# Nanobody contacts with an ArsR-type helix-turn-helix protein

The target was an HTH arsR-type domain-containing protein from Micrococcales.

Target sequence: MVFGANPLRGAIIRLLALNPEGMTSGAIQRELNTTYQTVFRHLQEMESTGIVTSDAGEKRQGQRVIYVLDSSALRAALHGYEAYLLGG

Starting nanobody, numbered sequentially along its chain: QVKLQESGGGLVQPGESLTLSCAVSVRGANIFFLGWYRQAPGKQREMVASITDTVDIDYLDSVKGRFTVSRDNTKNTVKLQMNSLKPEDTAIYYCNAFIFDDRYGDNYWGQGTQVTVSS

Predicted structure:
């Protein structure tokens, strides 16, 4: 991202794009060699906007949350941001 | 092994109250974040209320003033007091716990508990 990009957030998005089956927060932390608090906050924010989704349900009790990139949502957010910047 | 057990769901009338509870079974690790999420049929799951180990509390705007989250670190329990319930609060409510040891950690899901507010 050209403006306002956070390098760590970009790295998280790239990891999720390269792993379309999803990743746990812990796997992301280890791959990027960073702490749980930093990754947690980025994932929470991206989930709140729909760019990232997570699994839940009866079969998931006691299992780690798996985060999946919604690439369509990401593209929509990027296009919307472009339109905003250009006066749209 | 991590186990999250929700309880306290049920069927109520509009305006009534419920208290959800989630007990987290974890050995030798710290709980950074405890949160309540909900998902109604055909809707995306949304965070309703959360509380961290430093007592940073966050609420979904539509439940502010009606719902109260609290945690008991001696029992590893989070509670959600839900007052003035409305039909739009009908959903499956899921407990989520972020558990860490040292600098790494992960979130875990509970099974979910149904809350139904009759319309």
């Amino acid at each position: 991202m050209v403006f306002g990009a956070n390098p760590l957030r970009g790295a998280i998005i790239r990891l999720l794009a390269l792993n379309p089956e999803g990743m746990t927060s812990g796997a992301i932390q280890r791959e990027l060699n960073t702490t749980y608090q930093t990754v947690f906050r980025h994932l929470q924010e991206m989930e709140s906007t729909g760019i990232v989704t997570s699994d839940a349900g009866e079969k998931r009790q006691g299992q780690r949350v798996i985060y999946v990139l919604d690439s369509s949502a990401l593209r929509a957010a990027l296009h919307g941001y472009e339109a905003y910047l250009l006066g749209g | 092994q991590v186990k999250l057990q929700e309880s306290g769901g049920g069927l109520v009338q509009p305006g009534e109250s419920l208290t959800l509870s989630c007990a987290v079974s974890v050995r030798g690790a710290n709980i950074f974040f405890l949160g309540w999420y909900r998902q109604a049929p055909g809707k995306q799951r949304e965070m309703v209320a959360s509380i961290t180990d430093t007592v940073d509390i966050d609420y979904l705007d539509s439940v502010k003033g009606r719902f109260t989250v609290s945690r008991d670190n001696t029992k590893n329990t989070v509670k959600l007091q839900m007052n003035s319930l409305k039909p739009e609060d009908t959903a499956i409510y899921y407990c989520n716990a972020f558990i860490f040891d040292d600098r790494y950690g992960d979130n875990y899901w509970g099974q979910g508990t149904q809350v139904t507010v009759s319309s």

All structures and binding effects described here came from computation, and none was measured.

## The CDR3 backbone and nearby aromatic residues

The first round introduced Gly105Ala and Asn107Asp into the nanobody's CDR3. Gly105 made a backbone hydrogen bond to target Gln29, while Asn107 paired its backbone with target Val65 and hydrogen-bonded to Tyr67. Predicted affinity decreased sharply, and the starting design remained the current lead. No reliable complex emerged, but an added methyl group may have crowded a close backbone approach.

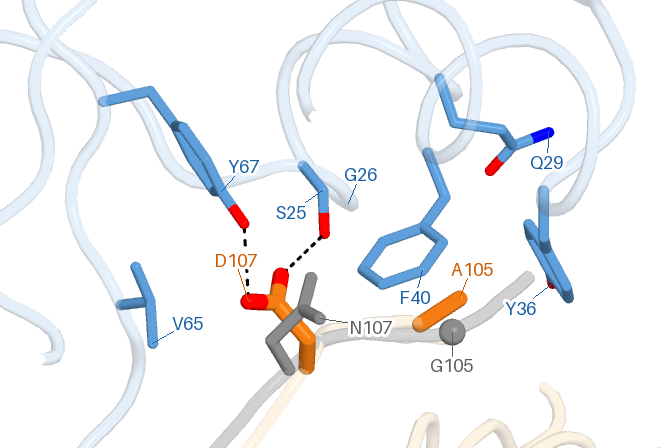
Gly105Ala and Asn107Asp near target Gln29, Val65 and Tyr67, with old side chains gray, new ones orange and target residues blue. Throughout, dashed lines are the polar contacts of just the one model drawn; the text follows the consensus of the predictions, so the two can differ.

Arg103Asn was then paired with Gly105Ile. Arg103 hydrogen-bonded to target Asn33 and to the backbone of Tyr36, and Gly105 to Gln29. The variant was a far poorer predicted binder and was discarded. Its placement was uncertain, although branched isoleucine would plausibly fit badly where glycine lay against the target.

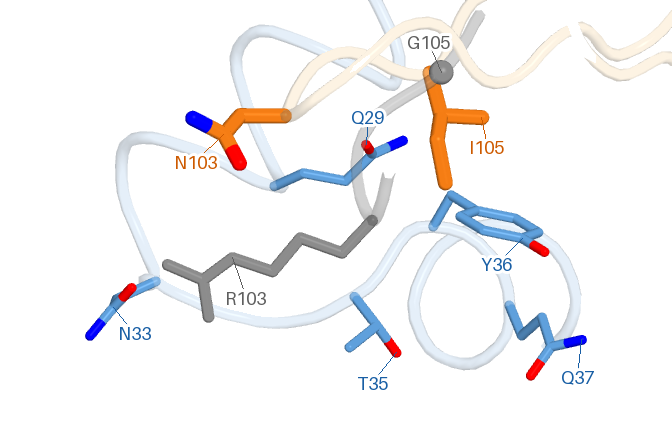
Arg103Asn and Gly105Ile overlaid on the lead's pose, near target Gln29, Asn33 and Tyr36.

Phe33Ser, Phe100Glu and Tyr108Asn replaced aromatic residues that rested, respectively, on target Phe40, on Tyr36, and on Gln63 and Arg64. Together they were predicted to be very harmful and were dropped. No binding mode could be established, perhaps because smaller polar groups could not replace the surface buried by the rings.

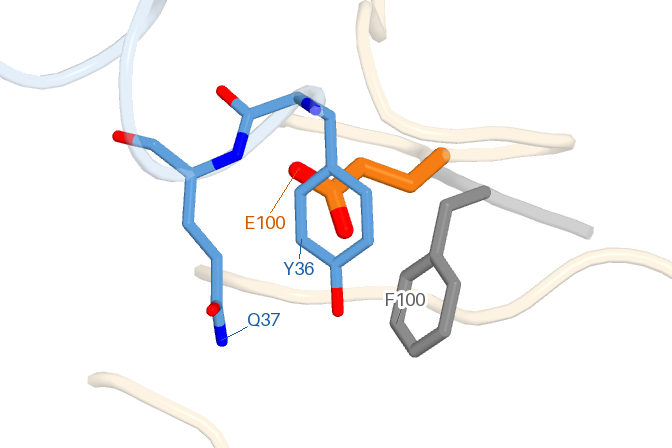
Phe100Glu overlaid on the lead's pose, near target Tyr36 and Gln37.

The next round combined Phe98Glu, Tyr104Glu, Asp106Tyr and Asn107Asp. Phe98 touched target Tyr36 and Phe40, Tyr104 lay against Gln29 and Arg30, and Asn107 met Val65 and Tyr67. Asp106 formed a salt bridge with target Arg64 and hydrogen bonds to the backbone of Ser25 and Gly26. The set was expected to reduce affinity greatly and was not kept. Without a dependable model, either charge beside the aromatic rings or loss of the salt bridge could have been responsible.

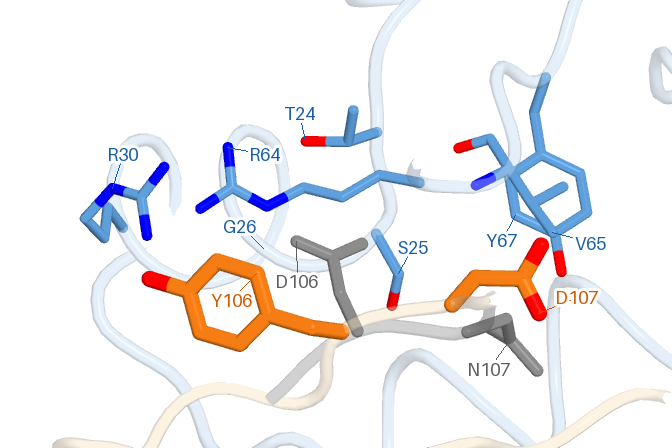
Asp106Tyr and Asn107Asp overlaid on the lead's pose, near target Ser25, Arg64 and Tyr67.

Phe33Ala shortened a CDR1 contact with target Phe40, while Gly105Ser altered the residue bonded to Gln29. Predicted affinity fell steeply, leaving the lead unchanged. The complex was poorly defined. Even serine may have been too large at 105, though the lost ring offered another explanation.

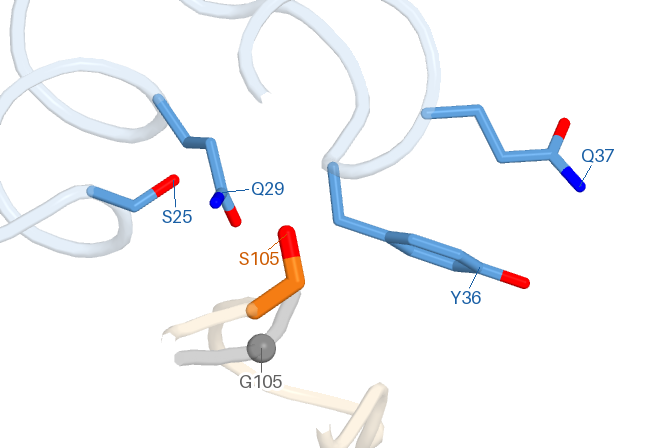
Gly105Ser overlaid on the lead's pose, near target Ser25, Gln29 and Tyr36.

## The surface around target Tyr36 and Phe40

Phe32Tyr, Phe98Glu and Tyr104Arg were tested together. Phe32 in CDR1 covered target Tyr36, Gln37 and Phe40, Phe98 shared those aromatic partners, and Tyr104 touched Gln29 and Arg30. This much poorer predicted binder was set aside. No trustworthy arrangement was found, but glutamate probably suited the nonpolar surface badly, and arginine may have been repelled by target Arg30.

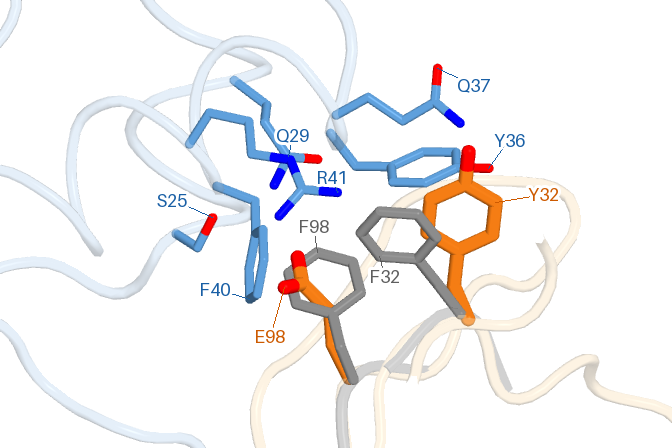
Phe32Tyr and Phe98Glu overlaid on the lead's pose, near target Tyr36, Gln37 and Phe40.

Phe33Leu, Phe98Trp and Phe100Ile changed the rings touching target Phe40, Tyr36 or, for Phe98, both. Predicted affinity increased, and the variant became the current lead. Leu33 and Ile100 kept their partners, while Trp98 lay against target Ser25 and Phe40. New hydrogen bonds linked binder Arg103 to target Gln29, Gly105 to Ser25 and Asp106 to Thr24, although Asp106 no longer packed against Ser25. Reshaping the hydrophobic cluster may have seated CDR3 better, but no single mutation could be credited.

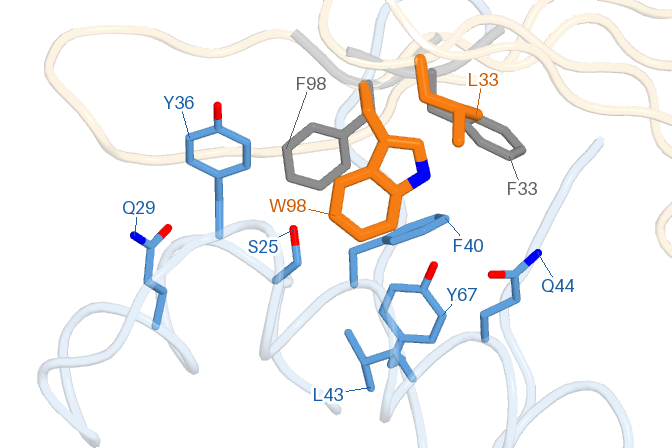
Phe33Leu and Phe98Trp near target Ser25, Tyr36 and Phe40.

On this background came Phe32Thr, Arg103His and Tyr108Phe. Phe32 contacted target Tyr36, Gln37 and Phe40, the Arg103 backbone bonded to Gln29, and Tyr108 rested on Gln63 and Arg64. The combination was predicted to be strongly harmful and was rejected. Its docking was unresolved, though threonine probably covered too little of the target's aromatic surface.

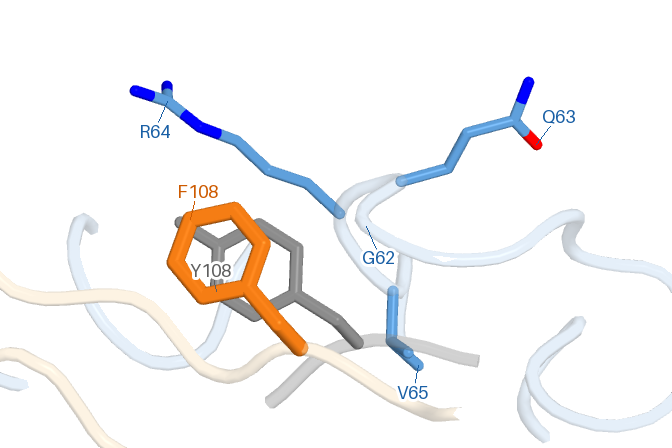
Tyr108Phe near target Gln63 and Arg64.

Ile57Thr, at a CDR2 position with no persistent target contact, accompanied Gly105Ala and Asp106Tyr. The Gly105 backbone now bonded to target Ser25, Gly26 and Gln29, and Asp106 linked Thr24, Ser25 and Gly26 with Arg64. A large decrease in predicted affinity left the lead in place. No clear complex formed in the model, plausibly because added bulk disturbed this close polar network.

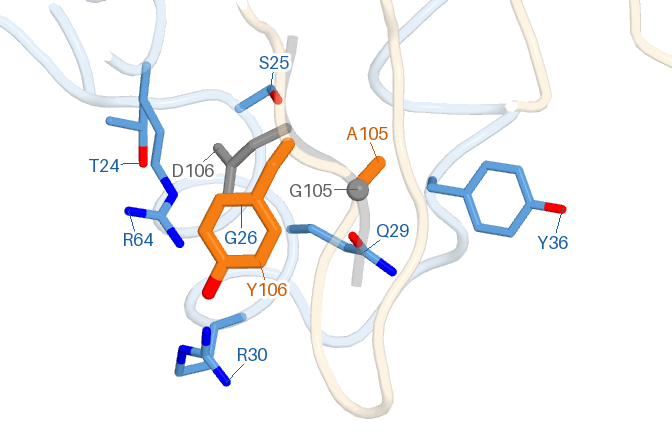
Gly105Ala and Asp106Tyr overlaid on the lead's pose, near target Ser25, Gly26 and Arg64.

Phe32Leu, Asp106Glu, Asn107His and Tyr108Leu followed. The original residues respectively covered target Tyr36 and Phe40, formed the salt bridge to Arg64, met Val65 and Tyr67, and lay along Gln63 and Arg64. These mutations were expected to reduce affinity severely and were abandoned. The binding geometry was undetermined. Glutamate preserved the charge, so its extra length may have mattered, but the other changes prevented a firm conclusion.

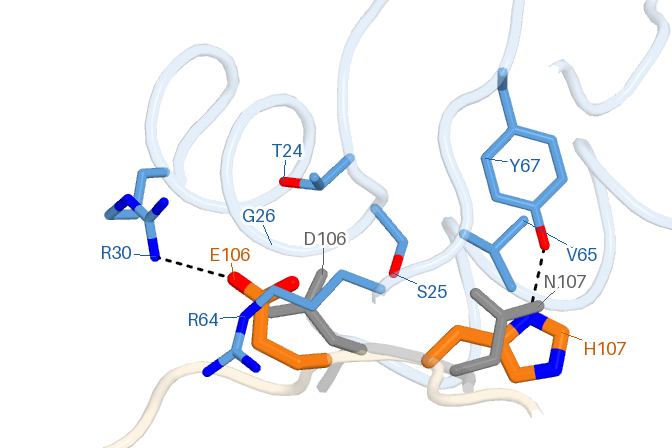
Asp106Glu and Asn107His near target Ser25, Arg64, Val65 and Tyr67.

Phe32Trp enlarged the ring over target Tyr36, Gln37 and Phe40, and Asp58Phe replaced a CDR2 residue that only grazed target Gln44. The result was a better predicted binder and took over as the current lead. Trp32 retained the same partners, Phe58 made no lasting target contact, and framework Met47 gained contact with target Phe40. The broader indole may have covered the aromatic surface more fully, although an indirect contribution from Phe58 remained possible.

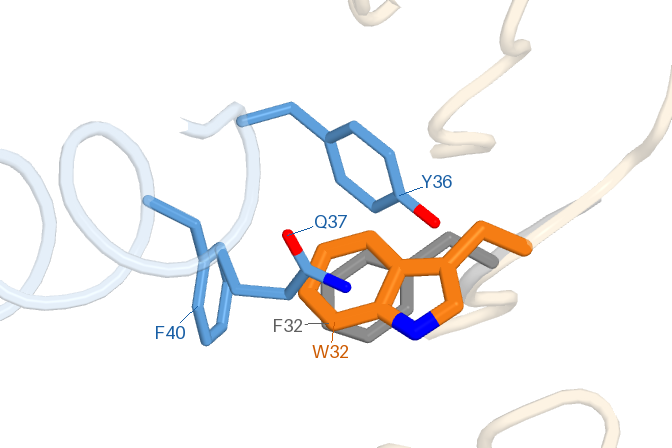
Phe32Trp near target Tyr36, Gln37 and Phe40.

## CDR3 beside target Gly26 and Arg30

Another round joined Leu33Ala, Asn96Asp, Tyr104His and Asp106Trp. Leu33 touched target Phe40, Asn96 brushed Val65, Tyr104 lay on Gln29 and Arg30, and Asp106 bridged the Thr24 to Gly26 segment and Arg64. Predicted affinity dropped heavily, and none was retained. The model gave no credible placement, but tryptophan could hardly have reproduced the bonds of a compact carboxylate.

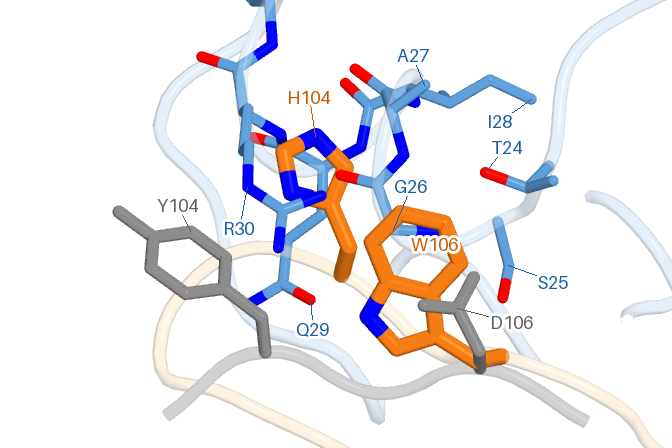
Tyr104His and Asp106Trp overlaid on the lead's pose, near target Gly26, Gln29 and Arg30.

Tyr104Ile and Asp106Ser altered the contact with target Gln29 and Arg30 and the salt bridge to Arg64. The pair was predicted to be very harmful and was discarded. New contacts could not be assigned. Serine lacked the charge to pair with arginine, although this round alone could not separate the mutations.

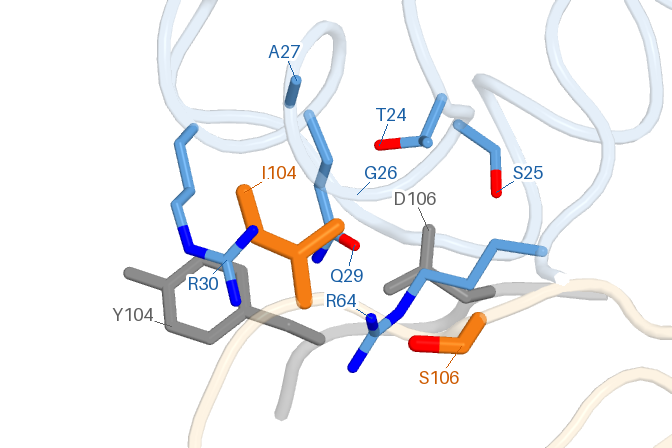
Tyr104Ile and Asp106Ser overlaid on the lead's pose, near target Gln29, Arg30 and Arg64.

Ile100Leu, Arg103Asp, Tyr104Ile and Tyr108Phe were introduced next. The old residues touched, in order, target Tyr36, Gln29, Gln29 with Arg30, and Gln63 with Arg64. This set was expected to enhance affinity and became the current lead. All those partners were preserved, and Ile104 also reached target Gly26. Binder Trp98 gained contact with target Val39, and Asn107 a hydrogen bond to Ser25. Closer packing, or less positive charge near the target's arginines, may have helped. The tolerance of Ile104 and Phe108 here suggested that their companion mutations had caused the earlier losses.

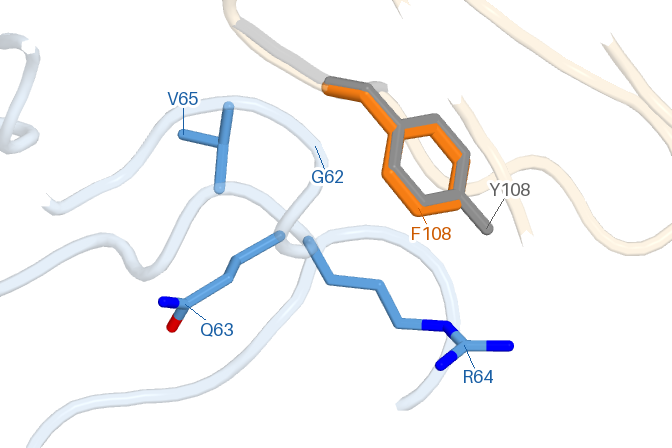
Tyr108Phe near target Gly62, Gln63, Arg64 and Val65.

## The polar contacts around target Ser25 and Arg64

Leu100Pro, Gly105Ala, Asp106Ser and Phe108Ile changed residues facing, respectively, target Tyr36, the Ser25 to Gln29 region, Arg64, and Gln63 with Arg64. The variant was a far poorer predicted binder, so the lead stood. No convincing complex was obtained. Proline may have distorted the loop, adding to crowding at 105 and loss of charge at 106.

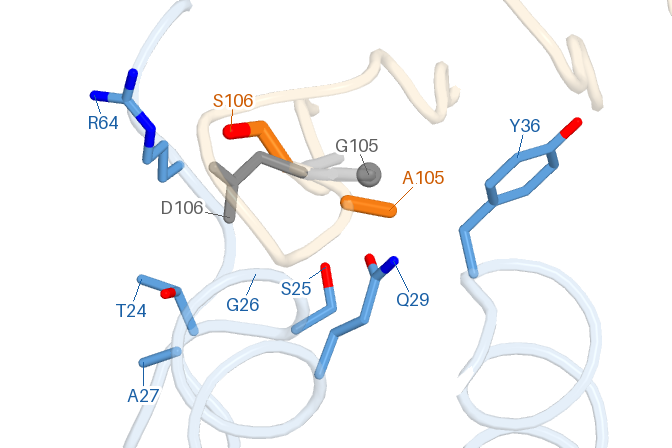
Gly105Ala and Asp106Ser overlaid on the lead's pose, near target Ser25, Gly26 and Arg64.

Leu33Ile modified the contact with target Phe40, and Asp106Phe replaced the residue bonded to Thr24, Gly26 and Arg64. Predicted affinity decreased greatly, and both were dropped. Although the pose was uncertain, removal of the carboxylate seemed a likelier cause than an exchange between hydrophobic isomers.

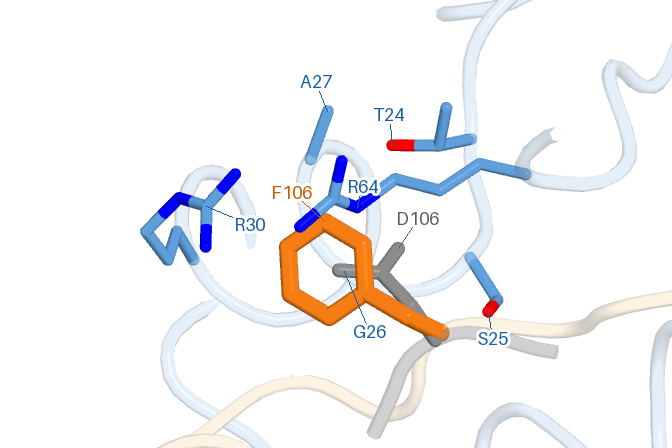
Asp106Phe overlaid on the lead's pose, near target Thr24, Gly26 and Arg64.

Asp103Arg and Phe108Tyr restored starting residues, alongside Asn107Asp. Asp103 bonded through its backbone to target Gln29, Asn107 to Ser25, Val65 and Tyr67, and Phe108 lay on Gln63 and Arg64. The combination was expected to reduce affinity and was not adopted. Arg103 and Asp107 kept those partners, while Tyr108 hydrogen-bonded to Arg64 but left Gln63. Framework Trp109 gained contacts with target Lys59 and Gln63. However, binder Trp98 lost target Val39, Asp106 lost its bond to Thr24, and Arg45 its bond to the Ser54 backbone. These losses may have outweighed the gains, though the contacts did not identify a responsible mutation.

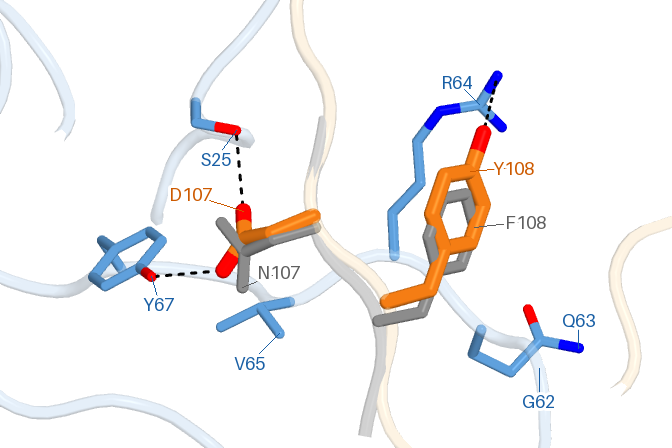
Asn107Asp and Phe108Tyr near target Ser25, Arg64, Val65 and Tyr67.

Ile104Asn and Asp106His replaced the residue resting on target Gly26, Gln29 and Arg30 and the partner of Arg64. They were predicted to be highly harmful and were not carried forward. With no reliable structure, the loss of nonpolar packing and of negative charge both remained plausible causes.

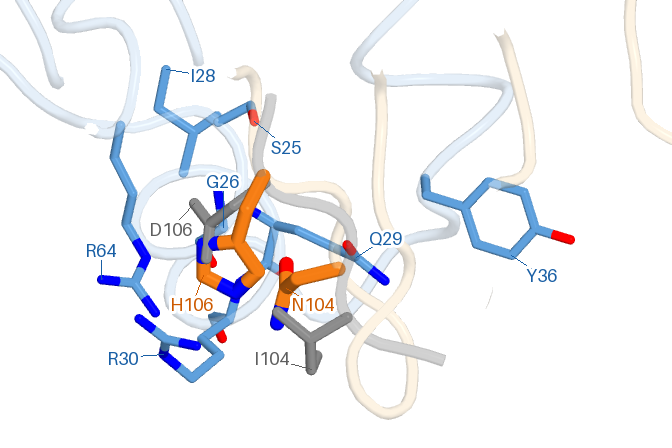
Ile104Asn and Asp106His overlaid on the lead's pose, near target Gly26, Arg30 and Arg64.

Leu100Met, Ile104Asp and Asp106Asn were then combined. Leu100 touched target Tyr36, Ile104 covered Gly26, Gln29 and Arg30, and Asp106 bonded to Thr24, Gly26 and Arg64. Predicted affinity decreased sharply, and the lead was retained. Met100 still met Tyr36, but Asp104 traded its packing for a salt bridge with Arg30. Asn106 kept the hydrogen bonds without the salt bridge to Arg64, and Trp98 lost target Val39. The new ion pair apparently could not compensate, suggesting that the location of the charge mattered.

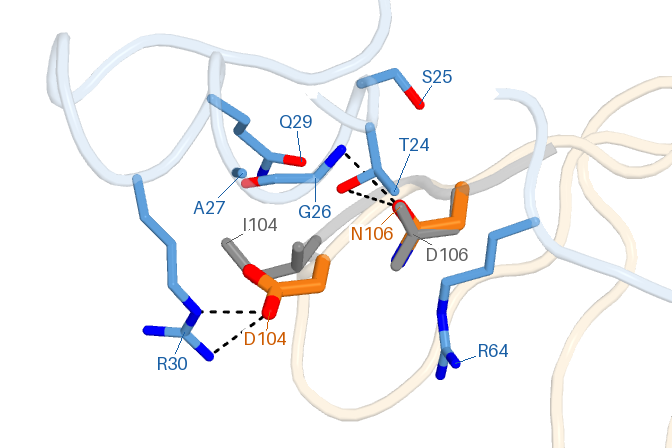
Ile104Asp and Asp106Asn near target Thr24, Gly26, Arg30 and Arg64.

## The interface as a whole

The best design came from round 14 and was a far better predicted binder than the start, with a confidently modelled interface. It carried Phe32Trp, Phe33Leu, Asp58Phe, Phe98Trp, Phe100Leu, Arg103Asp, Tyr104Ile and Tyr108Phe.

Final sequence: QVKLQESGGGLVQPGESLTLSCAVSVRGANIWLLGWYRQAPGKQREMVASITDTVDIFYLDSVKGRFTVSRDNTKNTVKLQMNSLKPEDTAIYYCNAWILDDDIGDNFWGQGTQVTVSS

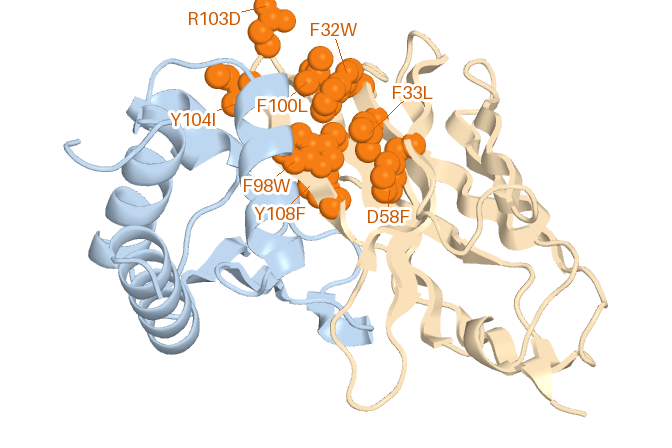
The final complex, with the target pale blue, the binder pale orange and side chains differing from the start shown as orange spheres.

The predictions favored hydrophobic coverage of target Tyr36, Val39 and Phe40, supplied by tryptophans at binder positions 32 and 98 and leucines at 33 and 100. They also favored nonpolar Ile104 against target Gly26, Gln29 and Arg30, and an aromatic ring at 108 along Gln63 and Arg64. Position 103 bonded through its backbone and accommodated aspartate. Unchanged framework residues, including Tyr37, Arg45 and Trp109, extended the interface to target Gln44, Glu47 and the stretch from Ser54 to Val65.

At the polar center, the predictions favored keeping Gly105 for a close backbone approach, Asp106 for bonds to target Thr24, Gly26 and Arg64, and Asn107 beside Ser25, Val65 and Tyr67. Every variant altering one of these fared worse, although each also carried other mutations. With that reservation, the changes to avoid were any side chain at 105, any replacement of the short carboxylate at 106, and small or charged residues in the cluster over target Tyr36 and Phe40.